# A minibinder along the sheet edge of a TonB domain

The surface this binder covers is the exposed edge of a β-sheet, with a largely hydrophobic sheet face on one side and a groove lined by loops and helices on the other. It belongs to a TonB C-terminal domain-containing protein from Alphaproteobacteria. The binder, 88 residues long, lays its fourth strand along the edge and its helix across the face.

Target sequence: MLHLIAMAAAAVSSASTIQAAPAPALTRVEWVATPTGQDIANVYPPTAVAAGKSGAVLLDCKVATEGSLEACQVEIEDPVGLEFGLAALELAPLFKMAAKAPDGSDVAGRTIRIPIMFQIVTTGD

Starting binder: MPEKLGERELENKDARIVAYALRLSKTSYRFEADADLRLKDGSIEILQFYQFILAKEELSEEEIEELLKEFVEDVDRFLKKIKEKLDQ

Predicted starting complex, target first:
């Protein structure tokens, strides 16, 4: 007696156990809070201000359940030696994204790379 | 909806950058850039850049254009460093 007919239901059950690929890093997000110009001024390294130096930092962060950043690491700091990496880490708590990415997916637990630019702008006074 | 004051693009073999100058108020502006960076493995890294600008007085159109040009060039330079690190 062959018992092959009932196996169709088992195949459906097996499909329900397909592992999802890890979620990719976030690229586009909706920010609900970002640093202000005053926040940037407050953290801008004093030595860089005195020297008139600009800088750029690439942060790599995890996203907490409420859309805030956590576990940020400085991936790139340019130039080195003026504390722009530390300044960027001081700004990180001021970022908060919406709980859903624009595609409707949850942001919590994902990662994001954030380039932060520090620019001195001379006024025309 | 911030007022868009200007737009500038740059494209080379490794990157496409679209930058916007946005007015937040008469004396505050935000420059943003969307960048697509081509990596060695053929993948595209997508990054959003932010620059906040506070000015003593309203910036002229000419001042905004010059600052936007500088911003795009700075984004392009930093993308080269990002590409070097990510291609390793």
């Amino acid at each position: 007696m062959l018992h092959l007919i009932a196996m169709a239901a088992a195949a459906v059950s097996s499909a329900s156990t397909i592992q999802a690929a890890p979620a990719p890093a976030l690229t586009r997000v909706e920010w609900v809070a970002t640093p202000t110009g005053q926040d940037i001024a407050n953290v801008y390294p004093p030595t860089a201000v005195a020297a008139g130096k600009s800088g750029a930092v690439l942060l790599d962060c995890k996203v907490a359940t409420e859309g805030s950043l956590e576990a940020c690491q400085v991936e790139i700091e340019d130039p080195v030696g003026l504390e722009f990496g530390l300044a960027a880490l001081e700004l990180a708590p001021l970022f908060k994204m919406a709980a859903k990415a624009p595609d409707g997916s949850d942001v919590a637990g994902r990662t994001i790379r954030i380039p932060i630019m520090f620019q001195i702008v001379t006024t025309g006074d | 909806m911030p007022e868009k004051l200007g737009e500038r693009e740059l494209e080379n073999k490794d990157a496409r950058i679209v930058a916007y100058a946005l007015r937040l108020s008469k004396t505050s502006y935000r420059f943003e850039a969307d960048a697509d960076l081509r990596l060695k493995d053929g993948s595209i890294e997508i990054l959003q850049f932010y620059q906040f600008i506070l000015a003593k007085e309203e910036l002229s159109e000419e001042e905004i254009e010059e600052l936007l040009k500088e911003f795009v060039e700075d984004v392009d330079r930093f993308l080269k460093k990002i590409k070097e690190k990510l291609d390793q």

All structures and outcomes here are computed, with each verdict resting on a predicted interface score rather than an experiment. Each mutant is built on the baseline, the best design so far, and compared with it. Mutations always refer to the binder and carry forward only when the mutant becomes the baseline.

## The helix across the sheet face

The first mutant combines A55S and K85Y. Ala55, on the fourth strand, has no steady target contact, while Lys85, on the helix, lies against the target's Glu75 and Ile76. The pair is superior by the score and becomes the baseline. Tyr85 keeps both neighbours and adds a hydrogen bond to Glu75, Ser55 grazes target Val121, and binder Gln51 gains a hydrogen bond to target Gln119. A ring with a polar tip plausibly suits that mixed patch, though neither mutation is tested alone.

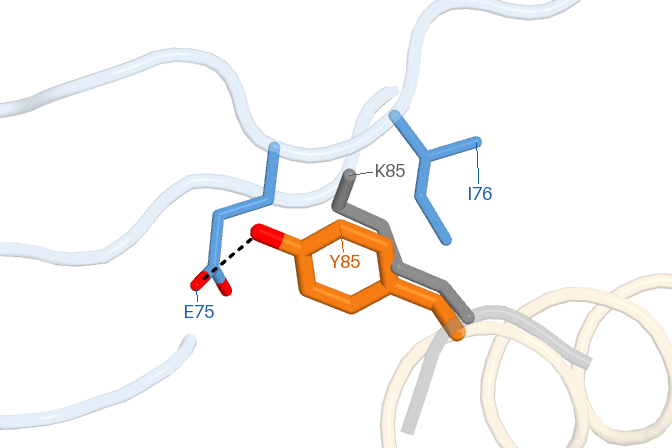
K85Y beside target Glu75 and Ile76, with the old side chain gray, the new one orange and target residues blue. Each close-up shows one of several predicted models, with close polar atoms joined by dashes; the discussion ignores those that don't recur across predictions.

Next come F49Y and F78D. Phe49 rests on the target's Pro115 and Met117, and Phe78 covers its Ala56, Val57, Leu58, Ile76 and Pro115. By the score, this mutant is inferior. Tyr49 retains its partners, but the binder's new Asp78 only brushes Ala56 and Pro115. Putting a short, charged side chain over a hydrophobic patch is the likelier cost.

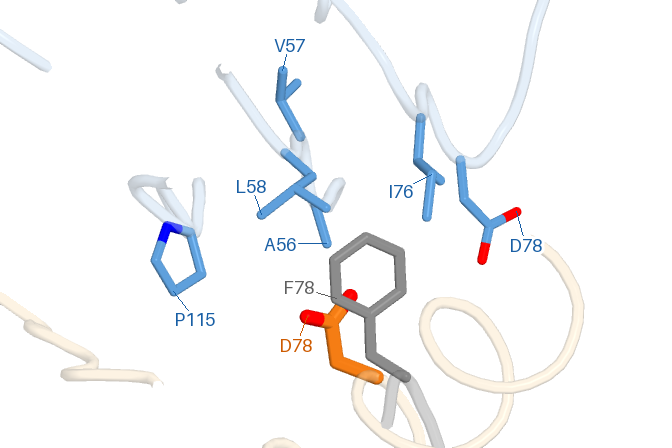
F78D with target Ala56, Val57, Leu58, Ile76, Asp78 and Pro115.

## The groove and its rim

L24M changes a second-strand leucine that skims the target from Pro35 to Gly37 and at Ile40. It proves superior by the score and joins the baseline. Met24 itself makes no steady contact. Around it, binder Ser28 gains a hydrogen bond to the backbone of target Gly37, and binder Leu54 reaches target Gln38. Binder Phe52 meets the target's Thr34 while leaving Leu91, Ile116 and a backbone bond with Met117. The benefit appears to be indirect.

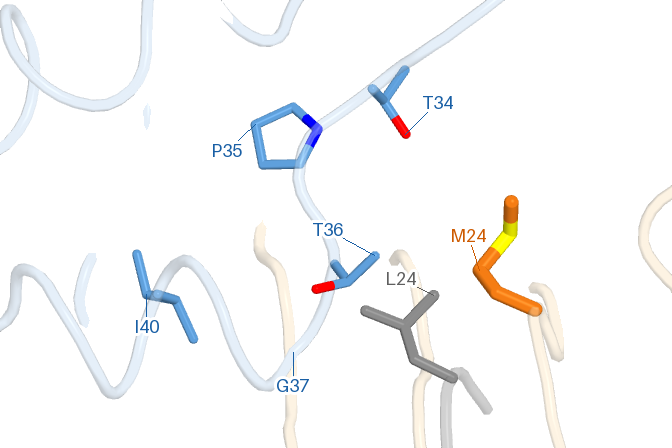
L24M near target Thr34, Pro35, Thr36, Gly37 and Ile40.

D34N and L54F alter an aspartate salt-bridged to target Arg28 and a leucine lying against target Gly37 and Gln38. The result is far inferior by the score. Asn34 has no steady partner, and Phe54 keeps only Gly37. The lost charge may matter, or a rigid ring may fit poorly against the target's helix; the pair cannot separate these explanations.

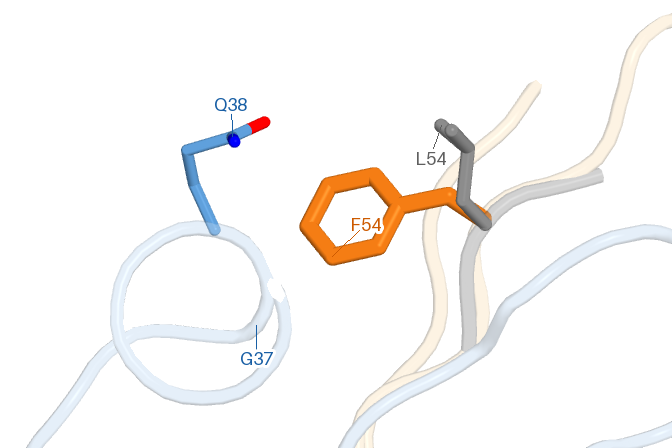
L54F beside target Gly37 and Gln38, with the old binder laid onto the new pose.

E45D and Y50F both fall on the fourth strand. Glu45 forms a salt bridge with target Arg113. Tyr50 hydrogen-bonds to the target's Trp31, contacts Trp31 and Ile114, and pairs its backbone with Pro115 and Met117. The score is essentially unchanged, so the baseline stands. Asp45 loses the bridge and just reaches target Thr27. Phe50 loses the bond to Trp31 but keeps the backbone pairing and adds target Thr34 and Phe95. Either those polar contacts are dispensable or the new packing offsets them.

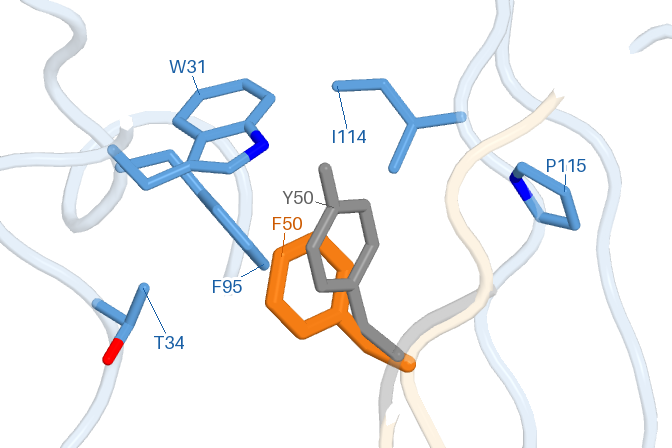
Y50F among target Trp31, Thr34, Phe95, Ile114 and Pro115.

## The helix and the edge strand beside it

On the helix, L67F replaces a leucine touching target Val121, and Y85L replaces the tyrosine on target Glu75 and Ile76. Together they are far inferior by the score. Phe67 extends to target Thr123, while Leu85 keeps its neighbours but cannot hydrogen-bond to Glu75. That fits a useful role for the tyrosine hydroxyl, although extra bulk at position 67 could equally be responsible.

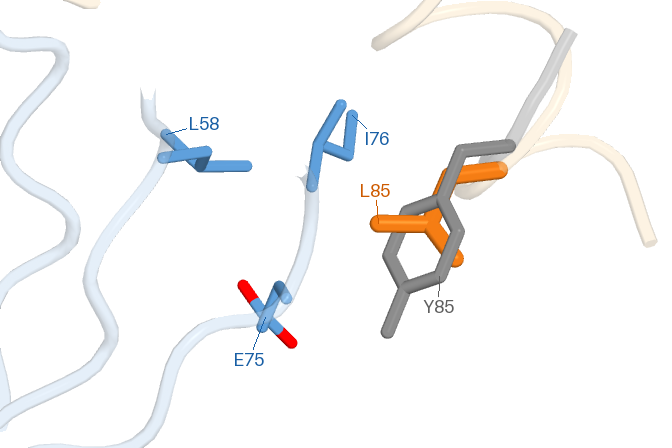
Y85L with target Leu58, Glu75 and Ile76.

Q51K changes a fourth-strand glutamine that lies along the target's Met117 and Gln119 and hydrogen-bonds to the latter. The mutant comes out level by the score and is not kept. Lys51 makes the same contacts, as another long hydrogen-bond donor might. Binder Phe52 gains backbone bonds to Met117 and Gln119, perhaps offset by contacts lost at binder Ser28, Arg30 and Leu47.

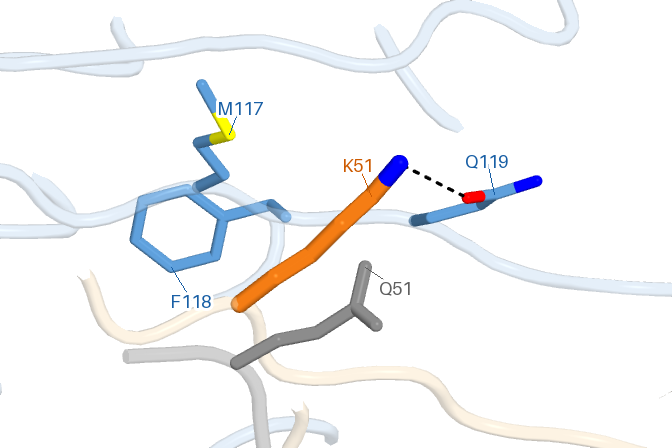
Q51K alongside target Met117, Phe118 and Gln119.

D34Y and D74V remove acidic side chains: Asp34 pairs with target Arg28, and Asp74, on the helix, lightly touches target Met117 and Gln119. The score rates this mutant far inferior. Val74 settles against Met117, Tyr34 finds no steady partner, and the binder shifts on the target. The added hydrophobic contact does not rescue the design, and the shift makes the cause hard to assign.

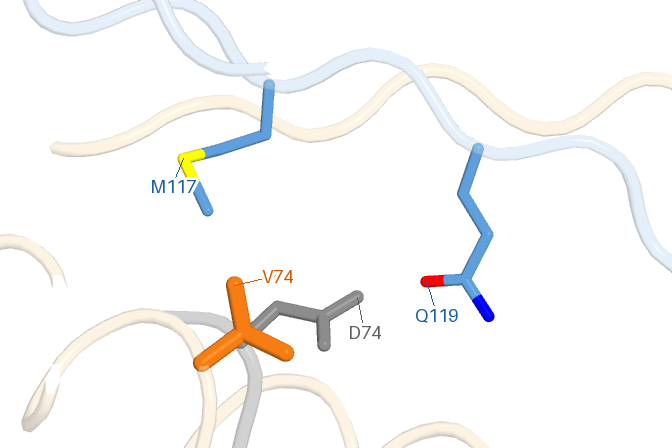
D74V near target Met117 and Gln119.

Q51K now returns with P2L, at a loop position with no steady target contact; Gln51 again starts against target Met117 and Gln119. This combination is superior by the score, and both mutations enter the baseline. Leu2 stays off the interface, and Lys51 preserves the glutamine's contacts. Binder Phe52 regains the target's Leu91 and Ile116 and its backbone bond to Met117. Since Q51K alone was neutral, Leu2 seems to contribute, though its contacts do not show how. The bridge from binder Asp34 to target Arg28 disappears, so it is apparently not essential.

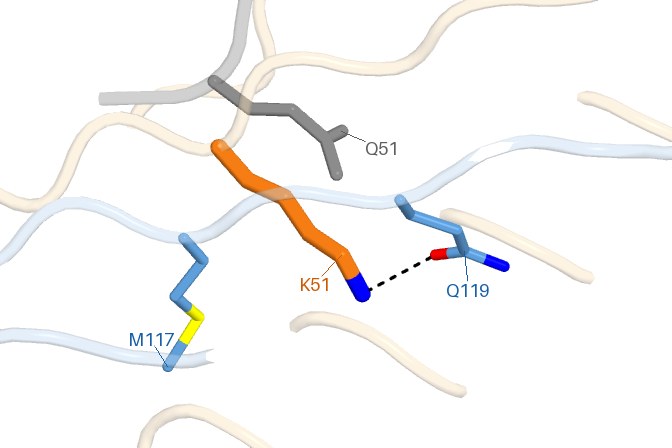
Q51K against target Met117 and Gln119.

K51Q then reverts the lysine, which touches target Met117 and hydrogen-bonds to Gln119, while leaving Leu2 in place. The reversion is far inferior by the score. Gln51 touches both residues but lacks the hydrogen bond, and binder Phe52 loses the contacts it had just recovered. The previous gain therefore seems to need both mutations, with lysine perhaps helping to seat the strand when Leu2 is present.

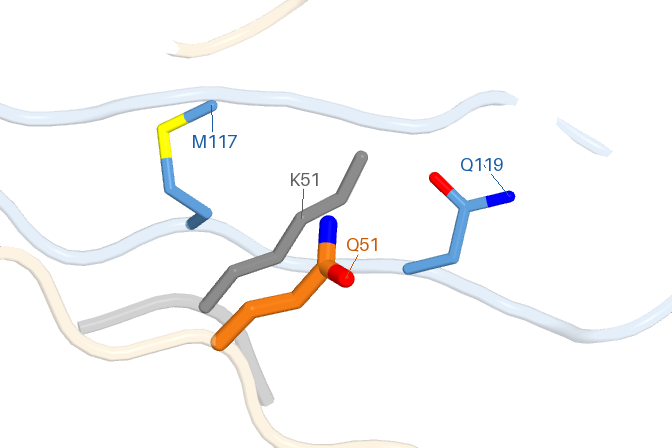
K51Q against target Met117 and Gln119.

## The flanking loops

R30H and K56R change polar contacts with the target's loops. Arg30, on the third strand, lies against target Thr34 and hydrogen-bonds to it, while Lys56 forms a salt bridge with target Asp125. By the score the mutant is far inferior. His30 makes no steady contact, probably for lack of reach, and Arg56 merely grazes target Val121. Keeping the positive charge does not keep the bridge, and either loss could explain the drop.

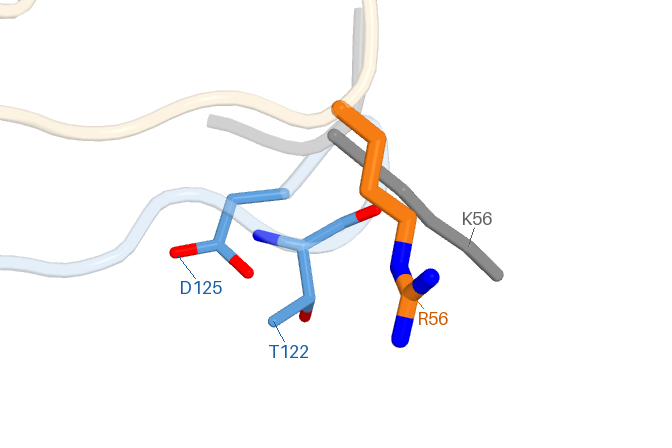
K56R with target Thr122 and Asp125.

## The hydrophobic patch under the helix

M24V is paired with F78L. Met24 now skims target Pro35 to Gly37, and Phe78 spreads over the target's Ala56, Val57, Leu58, Ile76 and Met117. This pair is inferior by the score. Val24 has no steady contact, and Leu78 holds only Ala56 and Met117. Hydrophobicity alone may be insufficient without the ring's breadth, although the change at position 24 could share the cost.

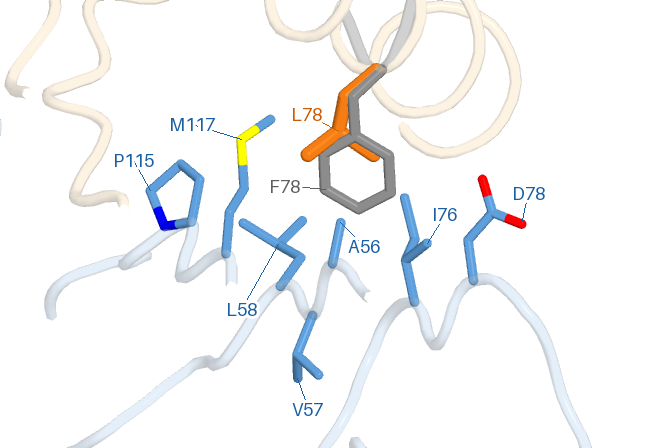
F78L over target Ala56, Val57, Leu58, Ile76 and Met117.

F49W and I82R replace the phenylalanine on target Pro115 and Met117 and the isoleucine on target Leu58 and Ile76. They leave the design far inferior by the score. Trp49 keeps the same partners, but Arg82 gives up its packing and sits near the target's like-charged Arg113. Binder Phe78 also loses target Ala56 and Val57. Repulsion and a disturbed patch are plausible causes, with the larger ring at position 49 not excluded.

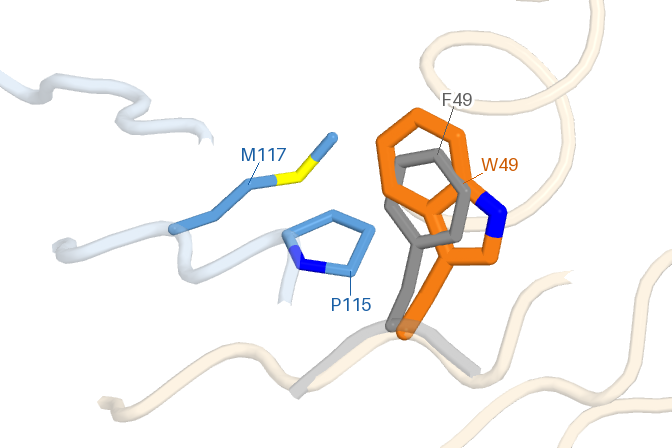
F49W beside target Pro115 and Met117.

V75F and F78W enlarge neighbouring helix residues: Val75 is in slight contact with target Met117, and Phe78 covers the patch around target Leu58. The outcome is far inferior by the score. Phe75 makes no steady contact, while Trp78 keeps the target's Ala56, Ile76 and Met117 but loses Val57 and Leu58. Larger side chains cover less of the patch here, suggesting that shape matters more than bulk.

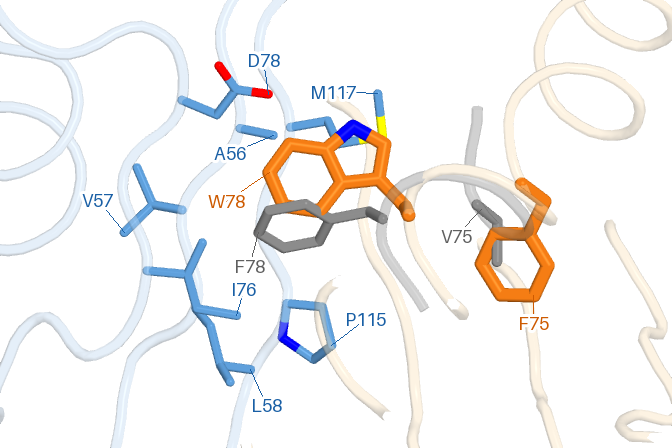
F78W and V75F with target Ala56, Val57, Leu58, Ile76 and Met117.

## The paired strand and its adjoining loop

F52N comes with K81L. Phe52 sits among the target's Pro35, Ile40, Leu91, Phe95 and Ile116, its backbone paired with Met117 and Gln119; Lys81 rests against target Asp78. This mutant is far inferior by the score. Asn52 retains none of that packing and instead hydrogen-bonds to the backbone of Pro35, and binder Tyr50 loses its own backbone pairing. Leu81 still touches Asp78, though without a complementary charge. Emptying the hydrophobic pocket probably loosens the strand.

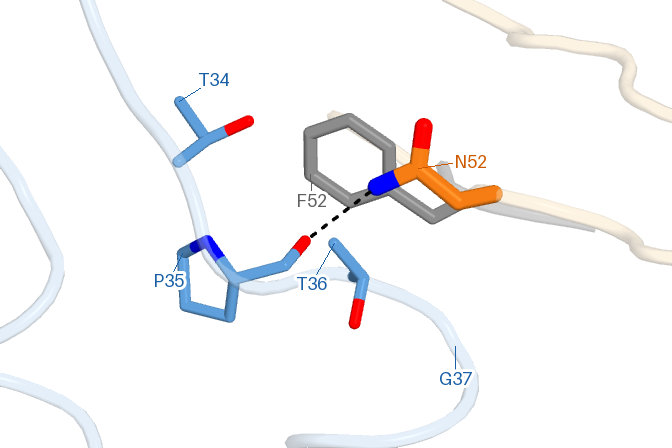
F52N near target Thr34, Pro35, Thr36 and Gly37, with the old binder laid onto the new pose.

E57D shortens a loop glutamate that only brushes target Thr123. The score hardly moves, and the baseline stays. Asp57 makes the same glancing contact, as might be expected of a conservative change at the periphery. Binder Asp34 regains its bridge to target Arg28 without evident benefit.

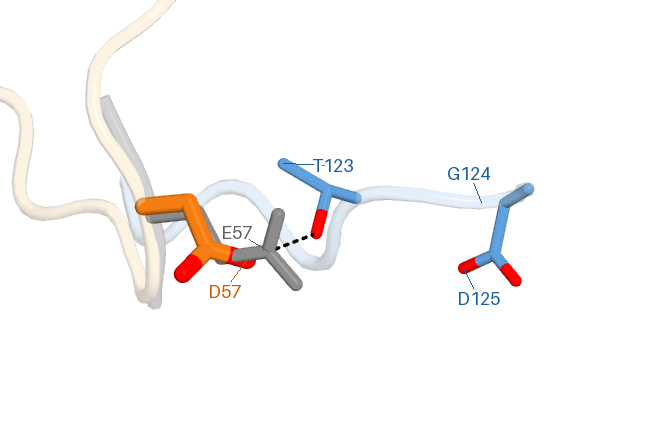
E57D near target Thr123, Gly124 and Asp125.

K51G and L54I both alter the paired strand. Lys51 contacts target Met117 and Gln119. Leu54 nestles among the target's Gly37, Ile40, Ala41 and Ile120, with backbone bonds to Gln119 and Val121. Judged by the score, the mutant is far inferior. Gly51 scarcely reaches Met117, and Ile54 keeps only Gly37 and Ala41, losing the backbone bonds. Glycine's flexibility may weaken the strand, and isoleucine's branching near the backbone may fit the groove poorly.

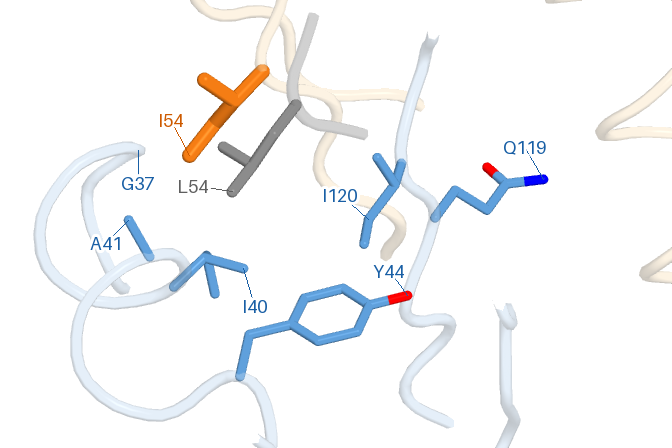
L54I among target Gly37, Ile40, Ala41, Tyr44, Gln119 and Ile120.

## The interface as a whole

The best design carries P2L, L24M, Q51K, A55S and K85Y. It is far superior to the start by the score, and its interface is predicted with confidence.

Final binder: MLEKLGERELENKDARIVAYALRMSKTSYRFEADADLRLKDGSIEILQFYKFILSKEELSEEEIEELLKEFVEDVDRFLKKIKEYLDQ

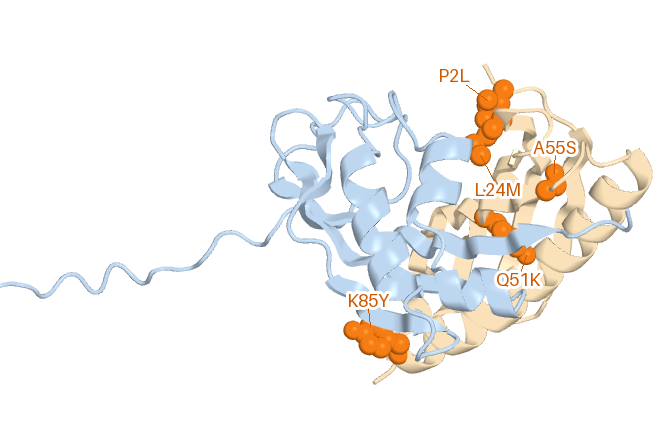
The final complex, with the target pale blue, the binder pale orange and side chains that differ from the start as orange spheres.

The predictions favor a binder strand whose backbone, at positions 50, 52 and 54, pairs with the target's edge from Pro115 to Val121. Those same positions fill the groove: an aromatic ring at 50 against target Trp31, phenylalanine at 52 in the hydrophobic pocket, and leucine at 54 beside target Ile40 and Ile120. On the strand's other side, Phe49 covers target Pro115 and Met117, and Lys51 hydrogen-bonds to target Gln119. That lysine is favored together with binder Leu2, which, like Met24, seems to act indirectly.

On the helix, the predictions favor Phe78 and a hydrophobic Ile82 over the target's Leu58 and Ile76, with Tyr85 bonding to its Glu75. Binder Arg30 and Lys56 supply polar contacts to target Thr34 and Asp125, while positions 45 and 57 tolerate a shorter acid.

The changes to avoid are inferred mostly from paired mutations, so each is tentative. They include polar or charged residues at binder positions 52, 78 and 82, smaller or larger substitutes for Phe78, glycine in the paired strand, and a ring or a β-branched side chain at 54. Predicted binding is best when the strand stays paired and the side chains on either side match the target's shape.